# Mutating a minibinder against a midge odorant-binding protein

The surface this binder covers is largely nonpolar, a mix of helices and proline-rich loops on an odorant-binding protein from Chironomini midges. All structures and binding outcomes described here come from computation, not from measurement.

Target sequence: MKQIVFLISAIAMVLAGPDPNCMPFNAPKDATFADCCQLKVEQIPADIITKCEASVPKPSGPPPPPPSDGKGPRPPPIAALCMAECALKETKIFVDGNIDKNAAITFLSAKDPSVKSTVETAVNYCADKIKNMPGPPNNSTGPAPPCSFIPMFATGCIYGQIYKTCGDKLNAQPDTCKSLLDFANKCDWVPPMKCKMSDV

Starting binder, 81 residues: MIFKINFKSEGKSESFLAFMRALYKKIIDDEEEAEKKYEELAKKLRGKLNIEVDIEEVAKILGISEDELIFRIQFYLIMAQ

In silico complex, binder last:
């Protein structure tokens, strides 16, 4: 028992990367910021989502065989990446490869001025965090992604920071709203559910 | 295609293997099969700083497209910076 505990602790001490439970495929499904948090923060309009869905890249090549449970091919997550880029360009938040802080604050606080301080805090934190993110590392030999990772990370980070502040505005049902709060606290982001990352 | 990654430390390469394990367990429905297939991959990669992933082979094992596998690896690598 002592040897097992020491080994687990030693592995945790040498791991120098993100918690794999914080990857998008491990995020709670069925829980969205909009369904779970009653703070009146602006969402990407449905017409922009529909426009962007029409413009995302189609998968290249034939779909892989279905999983053992007989479900059809999974849509590629590249669509979710390109959805976020399209949406933030259409709202003028993503300009010239960067997040425009003032545009983001104006957009997100347009519905209710009382959330402006919360939105400013979230946008400033996430934009500064993104400035320190390098692009895909030069230490790997993969193709360039078709869309920027910045819009997806920014959207997830910003809504995640705001979600942490939801407080008594957090819906008690469904229980997945609490799971998403635990995820946001642990992982410092939430999936941008406007792009339906779990469905793509 | 062989996706090559040069990690600066064993801690970073082990974190990548933990991500790959989580991906295998998420996508392969049978938990026992997922672990067996992951261990086959891990035997080839564990202890190395210079990781080489056979995208065609791993995508077939996972039942996902090569583009999806590449994206998920790149997503991880960006987050791991």
């Amino acid at each position: 028992m002592k040897q097992i505990v020491f080994l687990i602790s030693a592995i945790a001490m040498v791991l120098a990367g993100p918690d794999p439970n914080c990857m998008p495929f491990n995020a709670p499904k069925d829980a969205t910021f909009a369904d779970c948090c009653q703070l009146k923060v602006e969402q990407i309009p449905a017409d922009i989502i529909t426009k962007c869905e029409a413009s995302v890249p189609k998968p290249s090549g034939p779909p892989p065989p279905p999983p053992s449970d007989g479900k059809g091919p999974r849509p590629p997550p590249i669509a979710a990446l390109c959805m976020a880029e399209c949406a933030l360009k259409e709202t003028k938040i993503f300009v010239d490869g960067n997040i425009d802080k003032n545009a983001a604050i104006t957009f997100l606080s347009a519905k209710d001025p009382s959330v402006k301080s919360t939105v400013e805090t979230a946008v400033n934190y996430c934009a500064d965090k993104i400035k320190n993110m390098p692009g895909p590392p030069n230490n790997s030999t993969g193709p360039a992604p078709p869309c920027s990772f910045i819009p997806m990370f920014a959207t997830g980070c910003i809504y995640g920071q705001i979600y942490k502040t939801c407080g008594d505005k957090l819906n008690a049902q469904p229980d997945t709203c609490k799971s998403l709060l635990d995820f946001a606290n642990k992982c410092d982001w939430v999936p941008p559910m406007k792009c339906k990352m779990s469905d793509v | 295609m062989i996706f090559k990654i040069n990690f600066k430390s064993e801690g970073k390469s082990e974190s990548f293997l933990a991500f790959m394990r989580a991906l295998y367990k998420k996508i392969i429905d049978d938990e026992e099969e997922a672990e067996k297939k992951y261990e086959e991959l891990a035997k080839k990669l564990r202890g190395k700083l210079n990781i080489e992933v056979d995208i065609e082979e791993v995508a077939k094992i996972l039942g996902i497209s090569e583009d999806e596998l590449i994206f998920r690896i790149q997503f991880y690598l960006i987050m791991a910076q």

Each design mutates the best binder so far, called the template, and is compared with it.

## 1. p.Ser15Gly

Binder Ser15, in the first helix, hydrogen-bonds to the backbone of target Ala16 and Gly17. What does p.Ser15Gly do?

It is predicted to impair binding, and no reliable pose emerges. Glycine lacks the hydroxyl and tends to loosen helices, either of which could be responsible. The template stays.

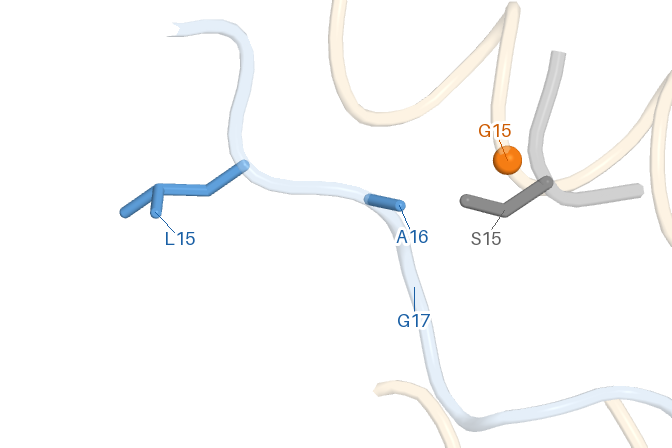
Binder p.Ser15Gly beside target Ala16 and Gly17, with the old side chain gray, the new one orange and target residues blue. In every panel, a dashed line is a polar contact in that particular model; a bond that most other predictions lack is treated as absent in the text.

## 2. p.Phe19Leu and p.Ile78Leu

Binder Phe19, in the first helix, rests against target Met23 and Phe25, while Ile78, in the fourth, meets target Phe149 and Phe153. How do p.Phe19Leu and p.Ile78Leu fare together?

The pair is predicted to impair binding and is dropped. Its placement is uncertain. Both sites remain hydrophobic, so shape may matter, but neither mutation can be singled out.

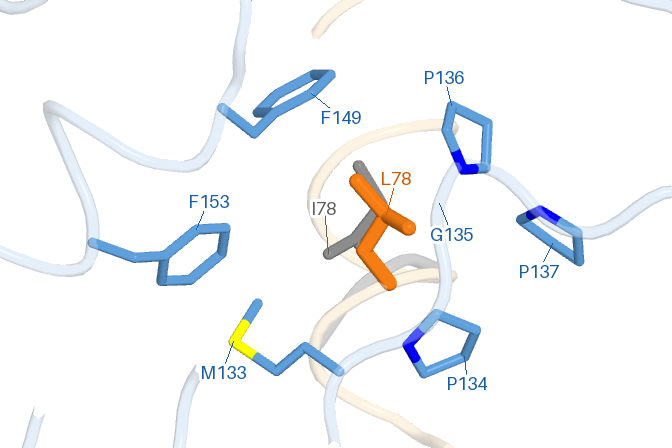
Binder p.Ile78Leu, overlaid on the template's pose, near target Phe149 and Phe153.

## 3. p.Gln74Asp

In the fourth helix, binder Gln74 hydrogen-bonds to the backbone of target Pro143 and lies against Phe149. What follows from p.Gln74Asp?

The mutation is predicted to impair binding, with no dependable pose, and Gln74 stays. Aspartate is shorter, cannot donate that hydrogen bond and would put a charge in nonpolar surroundings, all plausible costs.

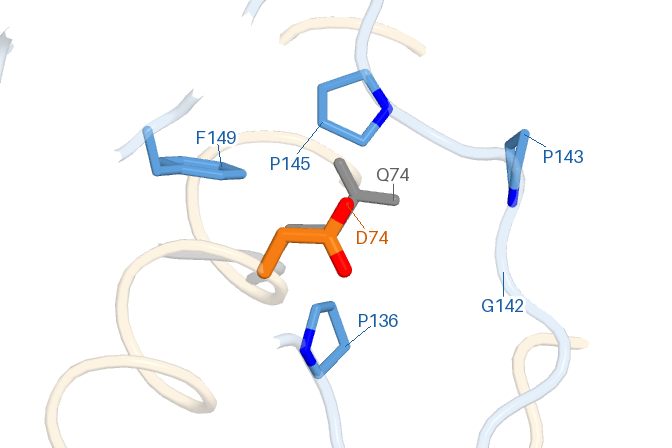
Binder p.Gln74Asp near target Pro143 and Phe149.

## 4. p.Gln74His and p.Gln81Asn

Binder Gln74 reaches target Pro143 and Phe149, and the terminal Gln81 leans on target Pro134 and Pro137. What happens with p.Gln74His plus p.Gln81Asn?

Together they are predicted to impair binding, and neither is kept. The pose is unresolved. Histidine may not match glutamine's flexible reach, though the shortening at position 81 could also be responsible.

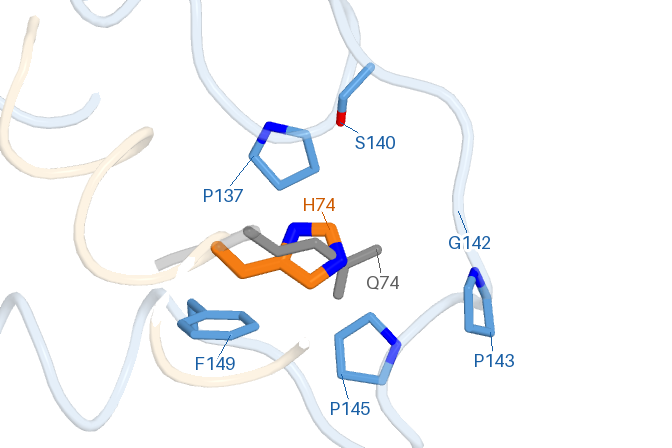
Binder p.Gln74His near target Pro143, Pro145 and Phe149.

## 5. p.Gln81Met

Binder Gln81 ends the chain against target Pro134 and Pro137. How does p.Gln81Met compare?

Methionine is predicted to impair binding, so the template stands. It preserves length while removing the polar amide, but without a trustworthy pose the cause is unclear.

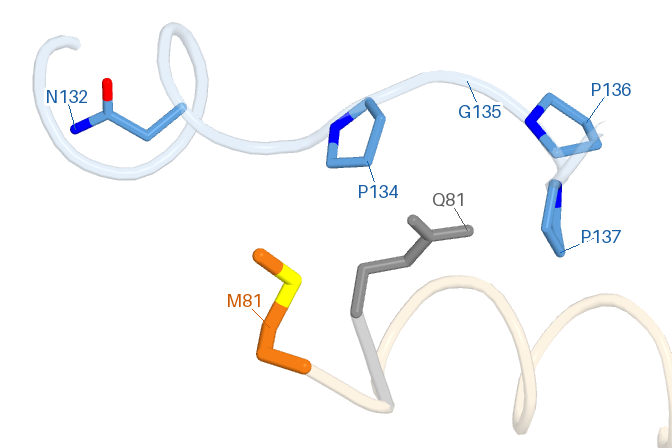
Binder p.Gln81Met, overlaid on the template's pose, beside target Pro134 and Pro137.

## 6. p.Arg72Asn

Binder Arg72, in the fourth helix, only grazes target Phe25 and Pro77. What is the effect of p.Arg72Asn?

This design is predicted to improve binding and becomes the template. Asn72 just brushes Phe25. Binder Phe3 gains contact with target Pro143, and Phe71 with target Pro24, while binder Lys4 and Lys26 each lose a hydrogen bond. Removing a long, charged side chain from a nonpolar edge may let its neighbors settle.

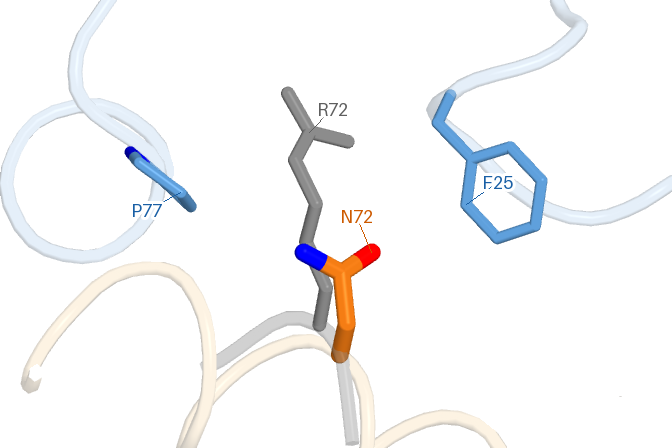
Binder p.Arg72Asn near target Phe25 and Pro77.

## 7. p.Asn6Gln and p.Tyr76Leu

Binder Asn6, on the first strand, makes backbone hydrogen bonds with target Asn139, and Tyr76, in the fourth helix, covers target Pro18 and Met23. What comes of p.Asn6Gln with p.Tyr76Leu?

The combination is predicted to impair binding severely and is discarded. Gln6 touches Asn139 without those bonds, Leu76 hardly reaches its partners, and binder Ser15 loses its bond to target Gly17. Weaker strand pairing and the missing ring could both contribute.

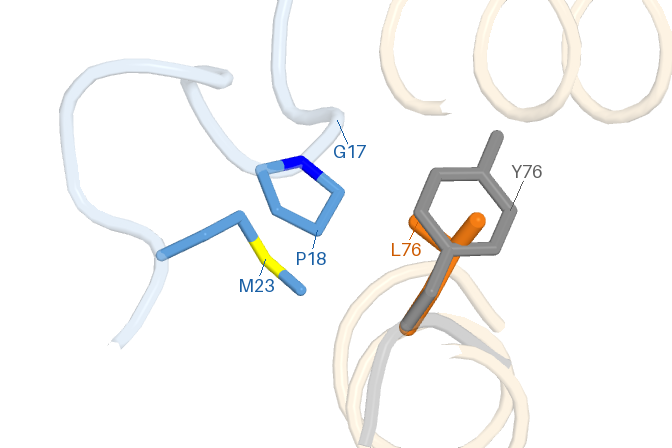
Binder p.Tyr76Leu beside target Pro18 and Met23.

## 8. p.Phe71Trp

From the fourth helix, binder Phe71 nestles among target Pro24, Pro77, Phe149 and Met152. What does p.Phe71Trp change?

The larger ring is predicted to impair binding, so Phe71 remains. Trp71 keeps the same partners, but binder Phe75 loses target Phe149 and binder Phe3 loses target Pro143. The extra bulk probably nudges other residues out of place.

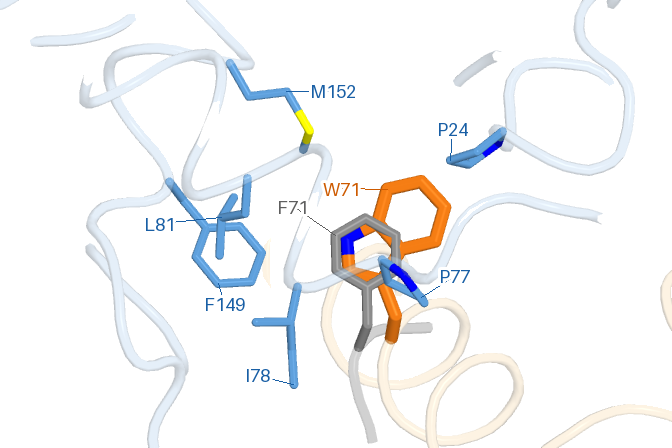
Binder p.Phe71Trp among target Pro24, Pro77, Phe149 and Met152.

## 9. p.Lys4Ser and p.Lys26Phe

Binder Lys4 pairs its strand backbone with target Thr141, and Lys26, in the first helix, lies along target Phe25. How do p.Lys4Ser and p.Lys26Phe perform?

They are predicted to impair binding greatly, leaving no credible pose, and are dropped. Serine may support the strand less well, or phenylalanine may crowd Phe25; the two effects cannot be separated.

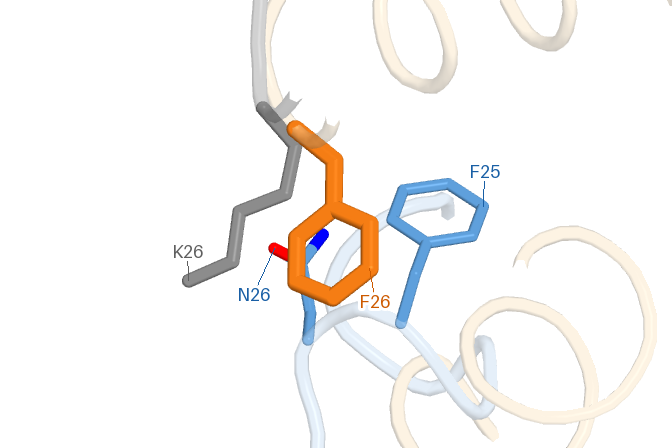
Binder p.Lys26Phe, overlaid on the template's pose, beside target Phe25 and Asn26.

## 10. p.Gln81Met with Asn72 present

Binder Gln81 still contacts target Pro134 and Pro137. What does p.Gln81Met do on the current template?

This time it is predicted to leave binding about the same, and it is not adopted. Met81 only skims target Pro134, Gly135 and Pro137, and binder Asn6 loses its bonds to target Asn139. The contrast with design 5 suggests that a mutation's effect depends on its background.

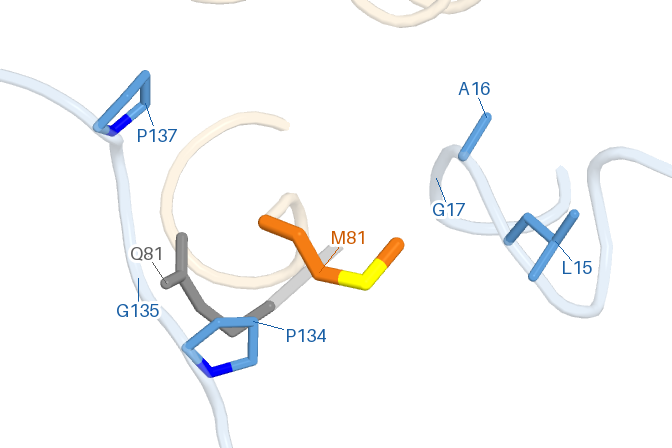
Binder p.Gln81Met near target Pro134, Gly135 and Pro137.

## 11. p.Asn72Leu and p.Phe75Val

Binder Asn72 brushes target Phe25, while Phe75, in the same helix, contacts target Met23, Pro24, Phe149, Met152 and Phe153. What results from p.Asn72Leu and p.Phe75Val?

The double mutation is predicted to impair binding, and the template is retained. Leu72 still only grazes Phe25, and Val75 keeps just Pro24 and Phe149. Valine probably underfills this hydrophobic site, although leucine may share the cost.

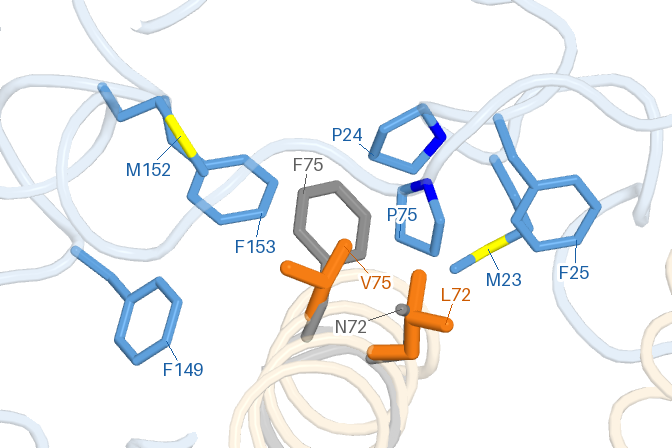
Binder p.Phe75Val and p.Asn72Leu near target Pro24, Phe25, Phe149 and Phe153.

## 12. p.Phe19Tyr and p.Arg46Tyr

Binder Phe19 sits on target Met23 and Phe25, whereas Arg46, in a loop, has no lasting target contact. What do p.Phe19Tyr and p.Arg46Tyr bring?

This design is predicted to impair binding and is set aside. Tyr19 keeps only Met23, and Tyr46 makes no steady contact. The pose shifts, taking binder Met1 and Phe3 off target Pro143. The hydroxyl at position 19 may fit poorly, but it is not tested alone.

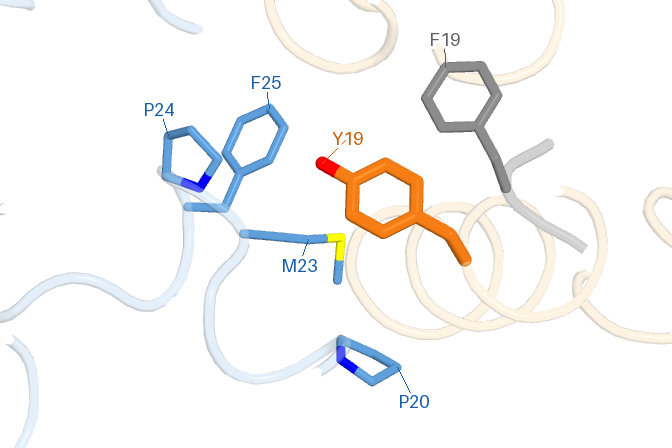
Binder p.Phe19Tyr near target Met23 and Phe25.

## 13. p.Phe19Met

Binder Phe19 presents its ring to target Met23 and Phe25. How does p.Phe19Met fare?

Methionine is predicted to improve binding greatly, making this the new template. Met19 has the same two partners and no contact is gained, so contacts alone do not explain the result. A flexible, unbranched chain may fit better than a ring or branched leucine.

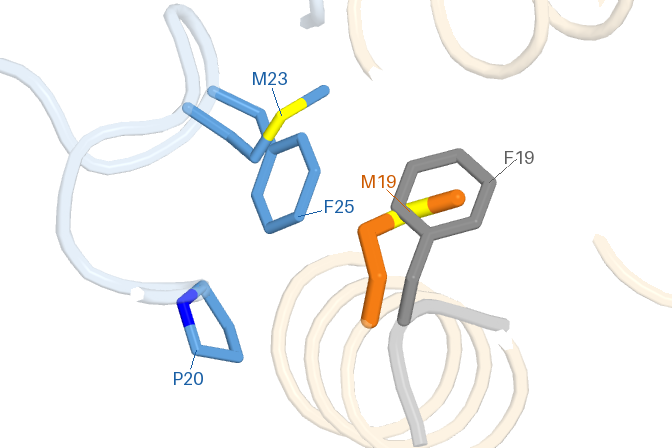
Binder p.Phe19Met beside target Pro20, Met23 and Phe25.

## 14. p.Ile70Leu

Binder Ile70, in the fourth helix, presses on target Pro143. What does the isomeric swap p.Ile70Leu do?

It is predicted to impair binding, so Ile70 stays. Leu70 has no consistent target contact, and binder Glu68 loses its salt bridge to target Arg74. Branching close to the backbone seems to be what brings isoleucine against the proline.

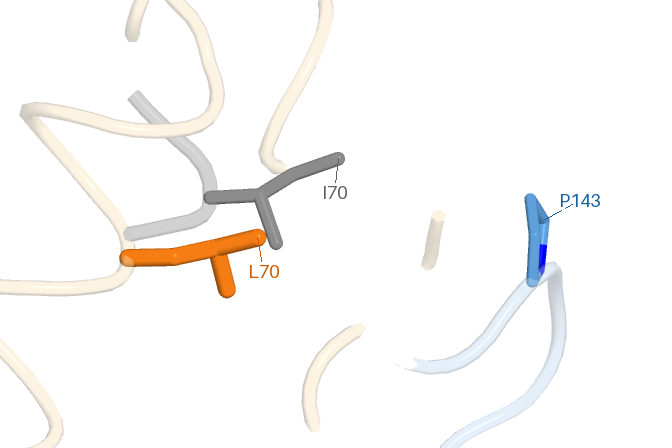
Binder p.Ile70Leu near target Pro143.

## 15. p.Glu68Arg

Binder Glu68, in the fourth helix, forms a salt bridge with target Arg74. What follows the charge reversal p.Glu68Arg?

Predicted binding is essentially unchanged, and Glu68 is kept. Arg68 instead touches target Pro77 and Val200 and hydrogen-bonds to the backbone of Asp199. These contacts may offset the lost bridge.

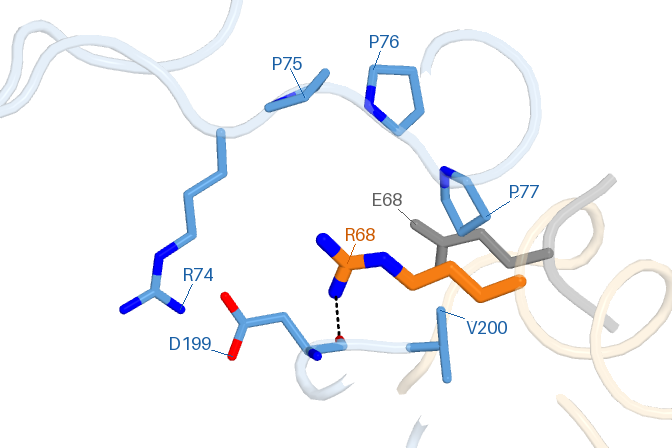
Binder p.Glu68Arg among target Arg74, Pro77, Asp199 and Val200.

## 16. p.Asp29Pro

Binder Asp29, in a loop, makes glancing contact with target Ser68, Asp69 and Lys71. What is the effect of p.Asp29Pro?

The mutation is predicted to make little difference to binding and is not carried forward. Pro29 has no steady partner, and binder Asn6 loses its bonds to target Asn139. The loop's original contacts probably contribute little.

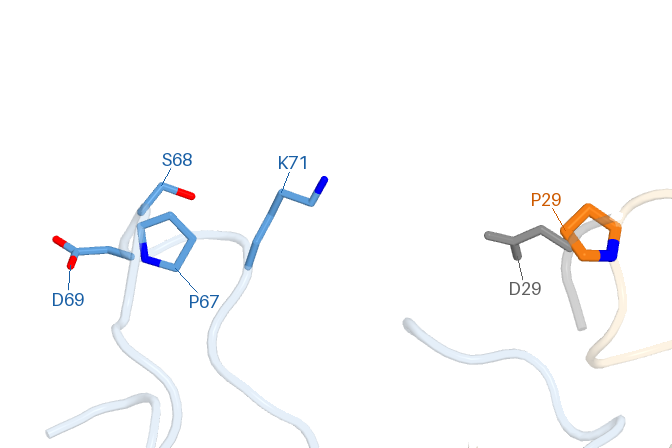
Binder p.Asp29Pro near target Ser68, Asp69 and Lys71.

## 17. p.Phe3Met and p.Phe75Trp

In the template, binder Phe3 on the first strand touches target Gly142, and Phe75 meets target Met23, Pro24 and Phe149. How do p.Phe3Met and p.Phe75Trp fare?

The pair is predicted to improve binding, and both are kept. Met3 rests on target Pro143, while Trp75 adds target Met152, Phe153 and Trp189. Binder Ile70 gains target Ala144 and Pro145, and binder Gln74 switches its hydrogen bond from target Pro143 to Ser140. Fuller hydrophobic packing is a likely reason, though neither mutation can be credited alone.

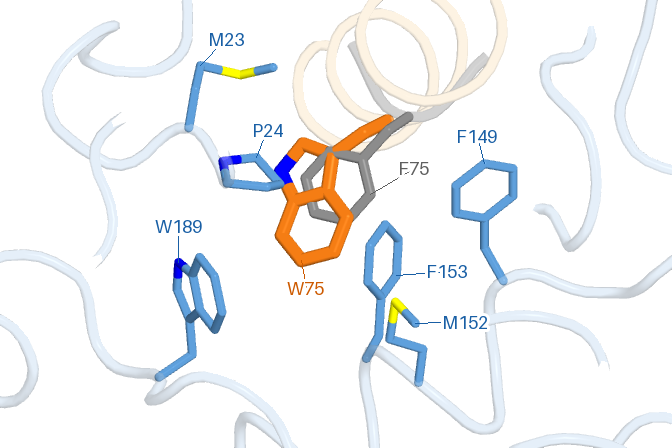
Binder p.Phe75Trp among target Met23, Phe149, Met152, Phe153 and Trp189.

## The resulting binder

Design 17 is the best overall, carrying p.Phe3Met, p.Phe19Met, p.Arg72Asn and p.Phe75Trp. It is predicted to bind far better than the starting binder, with a confidently modelled interface.

Final sequence: MIMKINFKSEGKSESFLAMMRALYKKIIDDEEEAEKKYEELAKKLRGKLNIEVDIEEVAKILGISEDELIFNIQWYLIMAQ

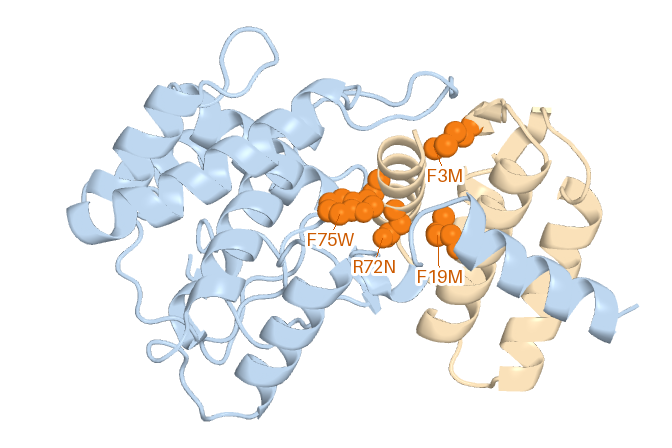
The final complex, with the target pale blue, the binder pale orange and side chains that differ from the start as orange spheres.

## What this target wants

The predictions favor well-fitted hydrophobic side chains. Against target Phe149, Met152 and Phe153, the binder's fourth helix does best with phenylalanine at 71, a large aromatic at 75 and isoleucine at 78. Target Met23 and Phe25 suit flexible methionine at binder position 19, with binder Tyr76 covering target Pro18 and Met23. At the nearby edge, asparagine is preferred to arginine at binder position 72.

Along the target's proline-rich loop, the models favor binder Ile70 and Met3 against Pro143, glutamine at binder position 74, and backbone pairing through binder residues 4 and 6. Binder Ser15 is worth keeping for its hydrogen bond to target Gly17, while binder positions 29 and 68 appear more tolerant.

The predictions argue against glycine at binder position 15, leucine at 70, tryptophan at 71 and aspartate at 74. Shrinking the rings at 75 or 76 also looks unfavorable, although that evidence comes only from paired mutations.